Side-chain changes in a nanobody against an Alteromonas DUF98 protein

The target was a DUF98 domain-containing protein from Alteromonas, possibly a single domain of it: MEPYYCKTENEQTLFRKDGFVKGWSIPQRGMEKQLPMEEVPPFLRTLLVTDGTVTKSLEAYFWEPVTVVPIDQGLRKAEYDVPWLKVSSGEDVLTREVKLQGANSHSVYATAFSIIRPKIIPAFFRQRLLRGEIGIGMLIRDSGMESYREVLEIGLERFPSFHYDENSNRIEKIKVLFRTYRIVLGGEAAILITERFPKALFE

The starting binder was a 116-residue nanobody: EVQLVESGGGQVETGGSLRLSCQASGSTGSIYRMAWFRQRPGKEREFVATISMFGSSTTYGSSVKGRFTISRDNAKSTVYLQMNSLKPEDTAVYYCYAIARYADSWGQGTQVTVSS

Here is the predicted structure of the unmutated complex.
Amino acid sequence: MEPYYCKTENEQTLFRKDGFVKGWSIPQRGMEKQLPMEEVPPFLRTLLVTDGTVTKSLEAYFWEPVTVVPIDQGLRKAEYDVPWLKVSSGEDVLTREVKLQGANSHSVYATAFSIIRPKIIPAFFRQRLLRGEIGIGMLIRDSGMESYREVLEIGLERFPSFHYDENSNRIEKIKVLFRTYRIVLGGEAAILITERFPKALFE
Amino acid sequence: EVQLVESGGGQVETGGSLRLSCQASGSTGSIYRMAWFRQRPGKEREFVATISMFGSSTTYGSSVKGRFTISRDNAKSTVYLQMNSLKPEDTAVYYCYAIARYADSWGQGTQVTVSS
Repeated sequence: MEPYYCKTENEQTLFRKDGFVKGWSIPQRGMEKQLPMEEVPPFLRTLLVTDGTVTKSLEAYFWEPVTVVPIDQGLRKAEYDVPWLKVSSGEDVLTREVKLQGANSHSVYATAFSIIRPKIIPAFFRQRLLRGEIGIGMLIRDSGMESYREVLEIGLERFPSFHYDENSNRIEKIKVLFRTYRIVLGGEAAILITERFPKALFE
Repeated sequence: EVQLVESGGGQVETGGSLRLSCQASGSTGSIYRMAWFRQRPGKEREFVATISMFGSSTTYGSSVKGRFTISRDNAKSTVYLQMNSLKPEDTAVYYCYAIARYADSWGQGTQVTVSS
């Protein structure tokens, strides 16, 4: 589990300081210089701040159905405290990775990595989630629990591409815009999600 | 930082089998993916196979698909490459590769030689 998730919770949420308006900038991981919001593709600016579903927004923008394709998931012990999720080191967490892929083009429009507290999930849904029978979207939709999202961070980073073939001499890293948010479920921080959007696809 | 040590290379006859191992140590919790690459004599390094953290997703280069299998043992932090139906064209130095979000790590390589 990456050291990134060891971050201390800020006293204010990102959305309560100022809006995403002209003159703002966001962090570039590994650099002191920030990225001006003017350099973020306009549609990505909306994706980074939306409370709505990213999948539907991608479908509308790219004009094709978008599917959630599982990459991997598994139960593991947290190697560090995860303050954003109120997880202590050694606590069981479920990690899950998916890609959001165009059904017709097969383009990968986004990836998502999730850290899930299984003990917060109601037992019926928890068992199915652990067996891989349902995803997070179905859990939220079908559980009937009150939920809301809190965006904790956005920025630019370099992230491994899913495109490679036998002519590749390494796995290339590409520029992505990311956001990290948590889902509060029934008053408990339950799910921490990092979504990544290849910048070049939206330019 | 992640350190990678390959083992299991050697000489084998055409049609034979070998199993390569790659043991990871250090900051292994930062690893996003493990992979095998190879460099054949006089050629550029090329992709062989990759495996996800829990082993649910694997991908193979077209020249090895159906003959090679990548797998992992999470308890030992070890990734394997089972190579069956070996051909002289498979002669190469095989490199283990670990992808972390901020840095890549390569092993030193292990030689595989397939004789006629």

The site combined target strands, carrying Asp72, Glu97, Phe159, Pro160 and Lys173, with the N-terminus and the loop from Tyr164 to Ile171. At the start, the binder's CDR1 reached the N-terminus and Phe159, CDR2 lay against Asp72, CDR3 met Lys173, and the framework ran along the loop. Residues are numbered sequentially along each chain, not by an antibody scheme. All structures and outcomes here were computed, with no binding experiment behind them. Each mutant was made from, and compared with, the best design up to that point, called the working design.

S56G, in CDR2, was predicted to be favorable for binding. Ser56 had rested against the target's Asp72 and hydrogen-bonded to it, whereas Gly56 only grazed Asp72 and Arg76. The pose shifted: the binder's Tyr32 traded its hydrogen bond to target Glu97 for one to Glu157, and its Arg33 engaged target Pro160 and Tyr164. Glycine's small size and flexible backbone may have allowed a better overall seating. This mutant became the working design.

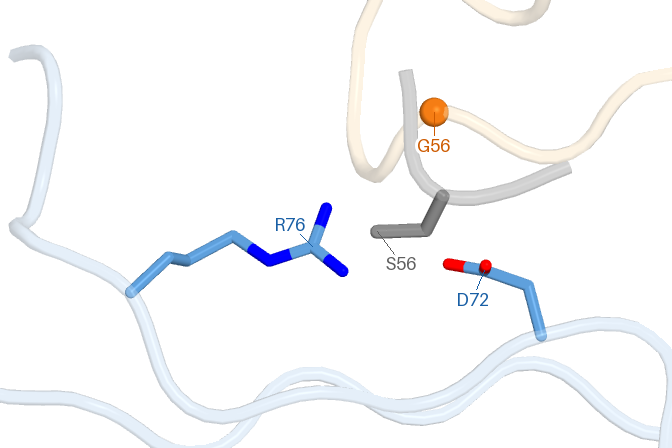
S56G near target Asp72 and Arg76, with the old binder laid onto the new pose, the old side chain gray, the new residue orange and target residues blue. In every panel, a dashed line is a polar contact in that particular model; a bond that most other predictions lack is treated as absent in the text.

Against the working design, R33L in CDR1 lost heavily on predicted affinity. Arg33 had lain against the target's Pro160 and Tyr164 and hydrogen-bonded to the tyrosine. With leucine, the complex could not be modelled reliably. Leucine is shorter and has no polar tip, so arginine's reach and hydrogen bonding probably mattered.

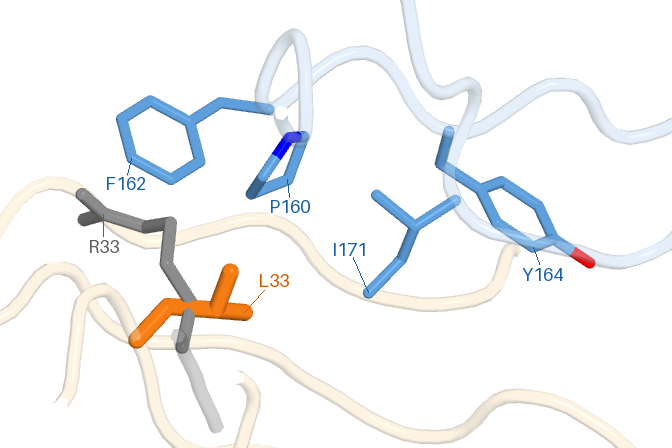
R33L with target Pro160, Phe162, Tyr164 and Ile171.

The outcome of T50F, in CDR2, was a large loss of predicted binding. Thr50 had sat against the target's Tyr164, and the mutant yielded no trustworthy binding arrangement. A phenyl ring may simply have been too big for the space that threonine filled.

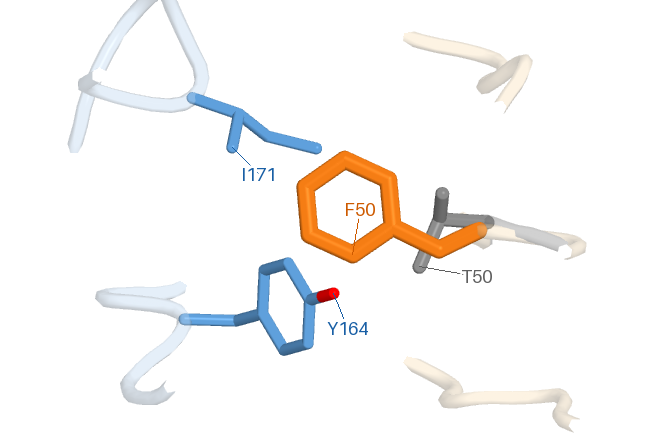
T50F laid onto the earlier design's pose, beside target Tyr164 and Ile171.

The S57D mutant, also in CDR2, was expected to bind far less strongly than the working design. Ser57 had touched the target's Asp72 and hydrogen-bonded to Glu97. Aspartate lay against Ile71 instead, and hydrogen bonds from binder Gly55 to target Arg76 and from binder Tyr97 to target Ile171 disappeared. Placing a negative charge near two acidic residues was the likely problem.

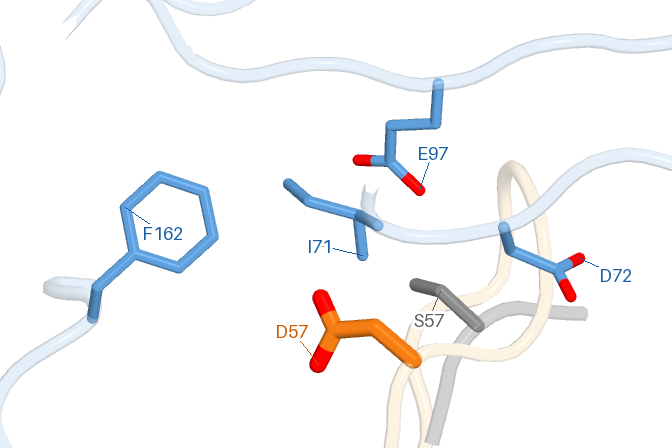
S57D with target Ile71, Asp72, Glu97 and Phe162.

S57A gave a binder modelled as tighter than the working design. Alanine gave up the hydrogen bond to the target's Glu97 and only brushed Ile71, Asp72 and Glu97, while the binder's Phe54 gained contact with target Tyr5. The serine hydroxyl was apparently dispensable, and a small, uncharged group seemed to suit this acidic spot. The change was kept alongside S56G.

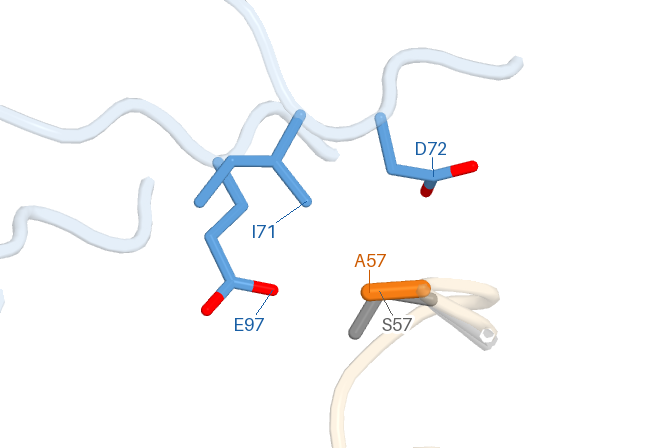
S57A with target Ile71, Asp72 and Glu97.

With Y102E, in CDR3, the computed binding was stronger. Tyr102 had leaned on the target's Gly30. Glutamate met Met1 instead and retained the backbone hydrogen bond to Lys173. The binder's Ser30 also reached Met1, and its Asp104 formed a salt bridge with target Arg170. Glu102 made no salt bridge itself, so the benefit may have come from these neighboring adjustments. The working design now carried S56G/S57A/Y102E.

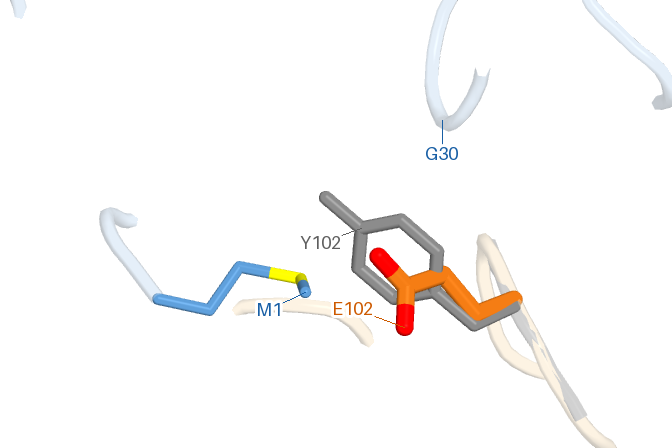
Y102E with target Met1 and Gly30.

G56S, which restored the original serine, was predicted to be strongly unfavorable. Both residues made a backbone hydrogen bond to the target's Asp72, so little changed locally. Farther away, binder Ser30 lost target Met1, and binder Tyr32 and Phe54 lost target Tyr4. As with S56G, glycine seemed to act through the seating of the whole binder, and it stayed.

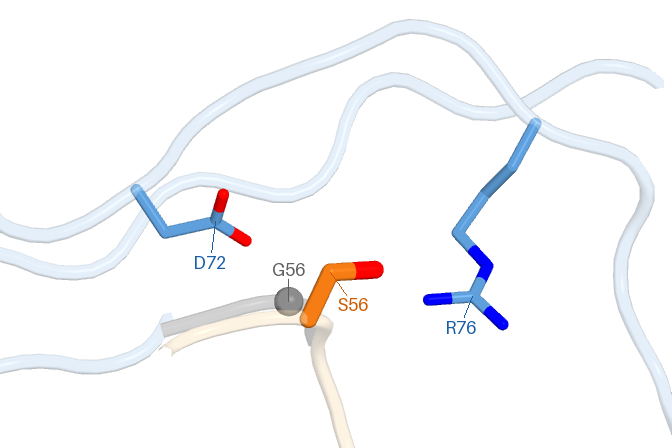
G56S with target Asp72 and Arg76.

F54L, in CDR2, lost to the working design on predicted affinity. Phe54 had nestled among the target's Tyr4, Tyr5, Phe113 and Phe159. Leucine kept Phe113 and touched Glu2 but let go of the other rings, and the bond from binder Gly56 to target Asp72 was among the losses elsewhere. This aromatic cluster probably needed a broad, flat ring, which leucine could not supply despite being hydrophobic.

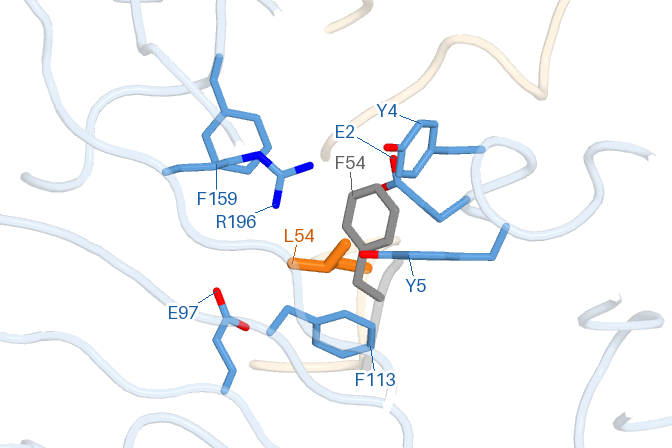
F54L with target residues including Tyr4, Tyr5, Phe113 and Phe159.

The result of Y32D, in CDR1, was a steep fall in modelled binding. Tyr32 had fitted against the target's Tyr4, Phe159 and Pro160 while hydrogen-bonding to Glu157. Aspartate held no lasting contact, and CDR3 lost its hold on target Met1 and the bond from Glu102 to target Lys173. A short, negative side chain was presumably a poor match for both the nonpolar surface and the glutamate.

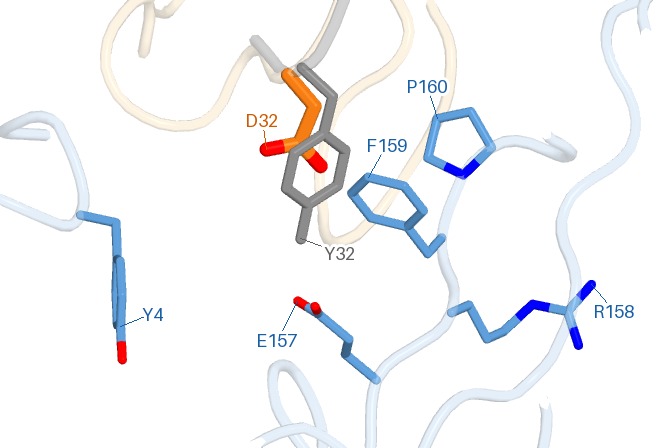
Y32D with target Tyr4, Glu157, Arg158, Phe159 and Pro160.

The E102P mutant was expected to bind far more weakly than the working design. Glu102 had touched the target's Met1 and bonded through its backbone to Lys173, but proline left the model without a dependable pose. Tyrosine and glutamate had both supported that bond. Proline lacks a backbone NH and restricts the chain, so it may have broken the bond or distorted CDR3.

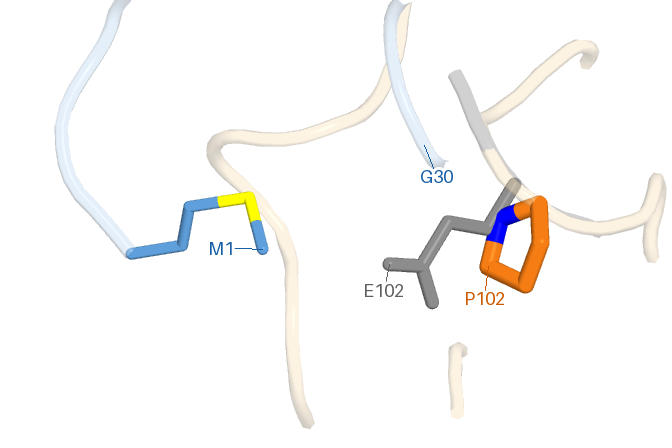
E102P with target Met1 and Gly30.

S27I, in CDR1, gave a binder modelled as looser. Ser27 had only skimmed the target's Met1, and isoleucine found no stable partner. The binder's Ser30, Arg101 and Glu102 all lost Met1 as well. The bulkier residue may have disturbed the fit around the N-terminus, though so faint an original contact explains little.

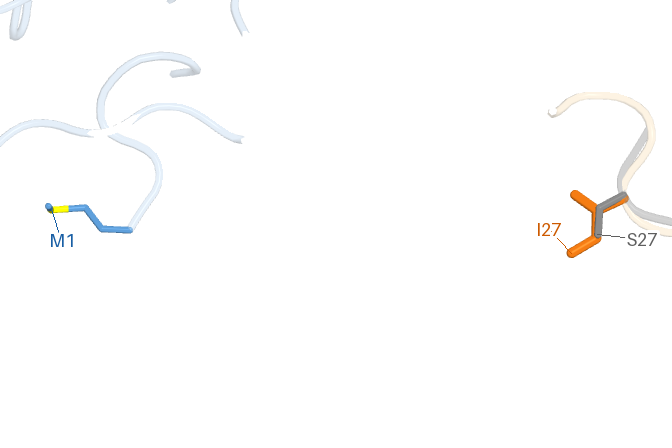
S27I with target Met1.

For G29D, also in CDR1, the computed binding was much weaker. Gly29 had lain lightly along the target's Met1 through Tyr4 and near Tyr80. Aspartate pressed against Pro3, while binder Ser30, Tyr32 and Phe54 lost target Met1, Tyr4 and Tyr5, respectively. There was probably little room for a side chain here, and target Glu2 may have made a negative one especially unwelcome.

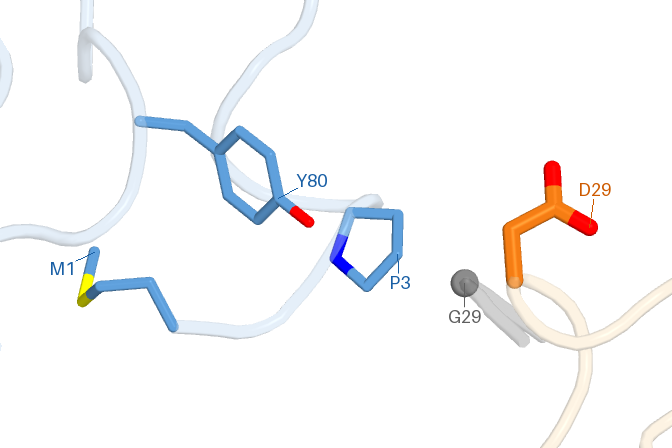
G29D with target Met1, Pro3 and Tyr80.

Y97G, at the base of CDR3, had essentially no predicted effect. Tyr97 had rested on the target's Ile171, a contact glycine could not maintain, and the salt bridge from binder Asp104 to target Arg170 also went. New framework contacts, from Arg45 to target Asn169 and from the Phe47 backbone to target Glu166, may have compensated. The working design kept its tyrosine.

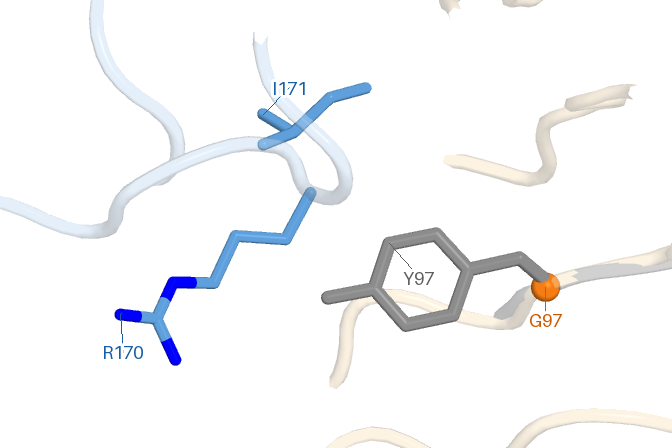
Y97G with target Arg170 and Ile171.

S30V, in CDR1, roughly tied with the working design on predicted affinity. Ser30 had touched the target's Met1, whereas valine lay against Glu2 and Tyr4. Binder Thr28 and Gly29 gained hydrogen bonds to the N-terminal backbone, but CDR3 lost Met1 and binder Phe54 lost target Tyr5. The gains and losses seemed to cancel, and the change was not kept.

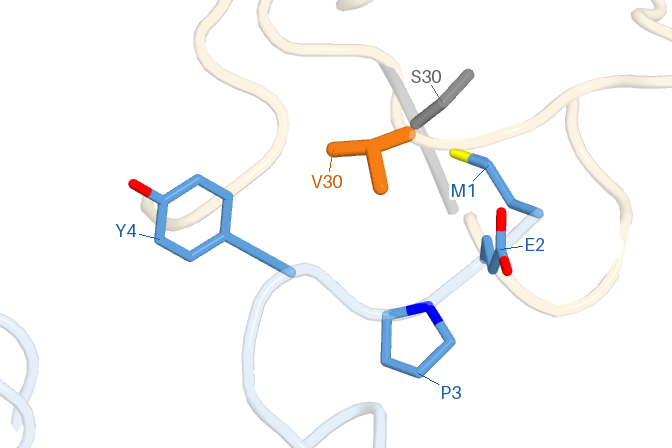
S30V with target Met1, Glu2, Pro3 and Tyr4.

The outcome of S30I was no real change in modelled binding. Like valine, isoleucine moved from the target's Met1 to Glu2 and Tyr4, with the same losses at CDR3 and Phe54. This time binder Ile31 picked up Met1. The N-terminus apparently accommodated several arrangements about equally well, and Ser30 remained.

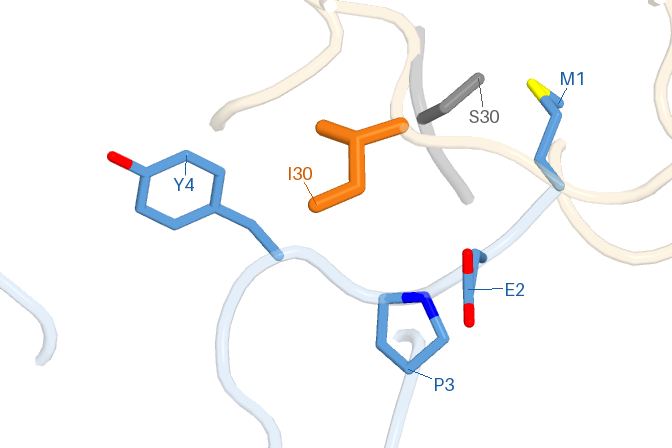
S30I with target Met1, Glu2, Pro3 and Tyr4.

The Y97L mutant was expected to bind about as strongly as the working design. Leucine made only glancing contact with the target's Ile171, where tyrosine had sat more firmly. Together with Y97G, this suggested that the ring's contact contributed little. The change was not adopted.

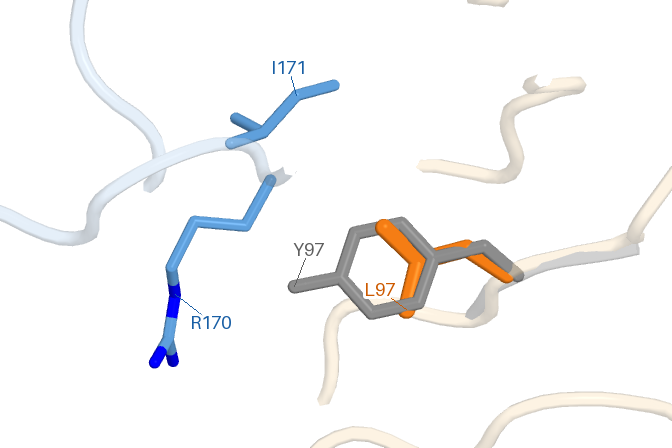
Y97L with target Arg170 and Ile171.

Y97F gave a binder predicted to be far looser. Phenylalanine did not hold the target's Ile171, and binder Phe37 lost it too. Binder Ser30 and Tyr32 lost target Met1 and Tyr4, though other N-terminal contacts formed. The missing hydroxyl alone cannot account for this, because glycine and leucine also lack it and were tolerated. The contacts left the result unexplained.

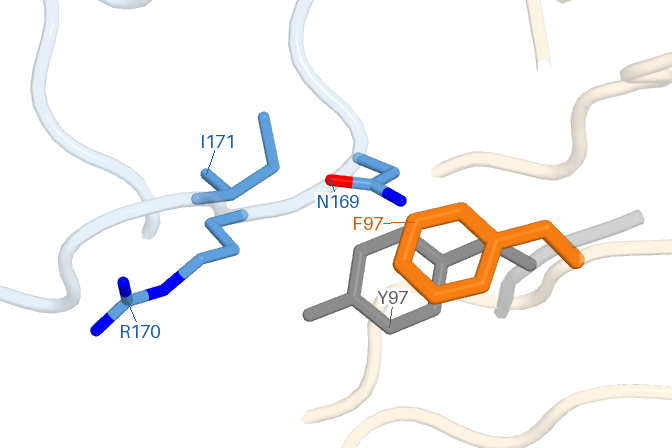
Y97F with target Asn169, Arg170 and Ile171.

With Y32H, the computed binding was much weaker than in the working design. Histidine stayed against the target's Phe159 and Pro160 but lost tyrosine's contact with Tyr4 and its hydrogen bond to Glu157. Binder Ser30, Arg101 and Glu102 also came away from target Met1. Taken with Y32D, this suggested that the position needed tyrosine's full length to reach all its partners.

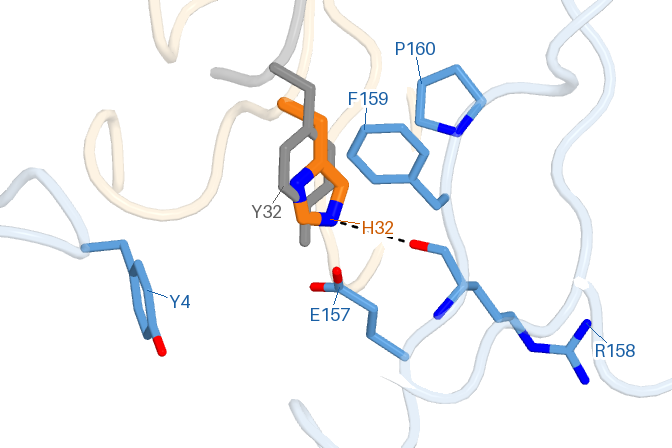
Y32H with target Tyr4, Glu157, Arg158, Phe159 and Pro160.

The best design overall was S56G/S57A/Y102E, with a confidently modelled interface and far better predicted binding than the starting nanobody: EVQLVESGGGQVETGGSLRLSCQASGSTGSIYRMAWFRQRPGKEREFVATISMFGGATTYGSSVKGRFTISRDNAKSTVYLQMNSLKPEDTAVYYCYAIAREADSWGQGTQVTVSS

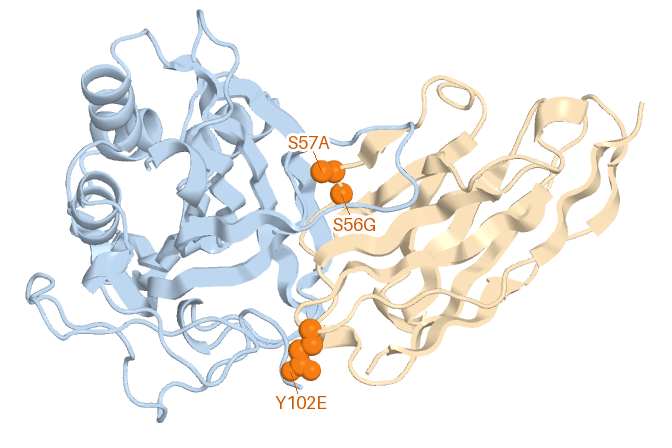
The whole final complex, with the target pale blue, the binder pale orange and the side chains that differ from the start as orange spheres.

For this target, the predictions favor large aromatic side chains against the patch around Tyr4 and Phe159: tyrosine at binder position 32, which also bonds to target Glu157, and phenylalanine at 54. Beside the target's Tyr164, they favor arginine at 33 and the compact threonine at 50. Near its Asp72 and Glu97, they favor very small residues, glycine at 56 and alanine at 57. In CDR3, they favor glutamate at 102, with a backbone able to bond to target Lys173. The framework contacts along the target's loop and the salt bridges from Asp104 also belong to the modelled interface, but were not varied directly.

The predictions argue against aspartate at binder positions 29, 32 and 57, all near acidic target residues, and against added bulk at 27, 50 and 56. They also disfavor histidine at 32, leucine at 33 or 54, and proline at 102. There is more freedom at 30, where valine and isoleucine are tolerated, and at 97, where glycine and leucine are tolerated but phenylalanine is best avoided.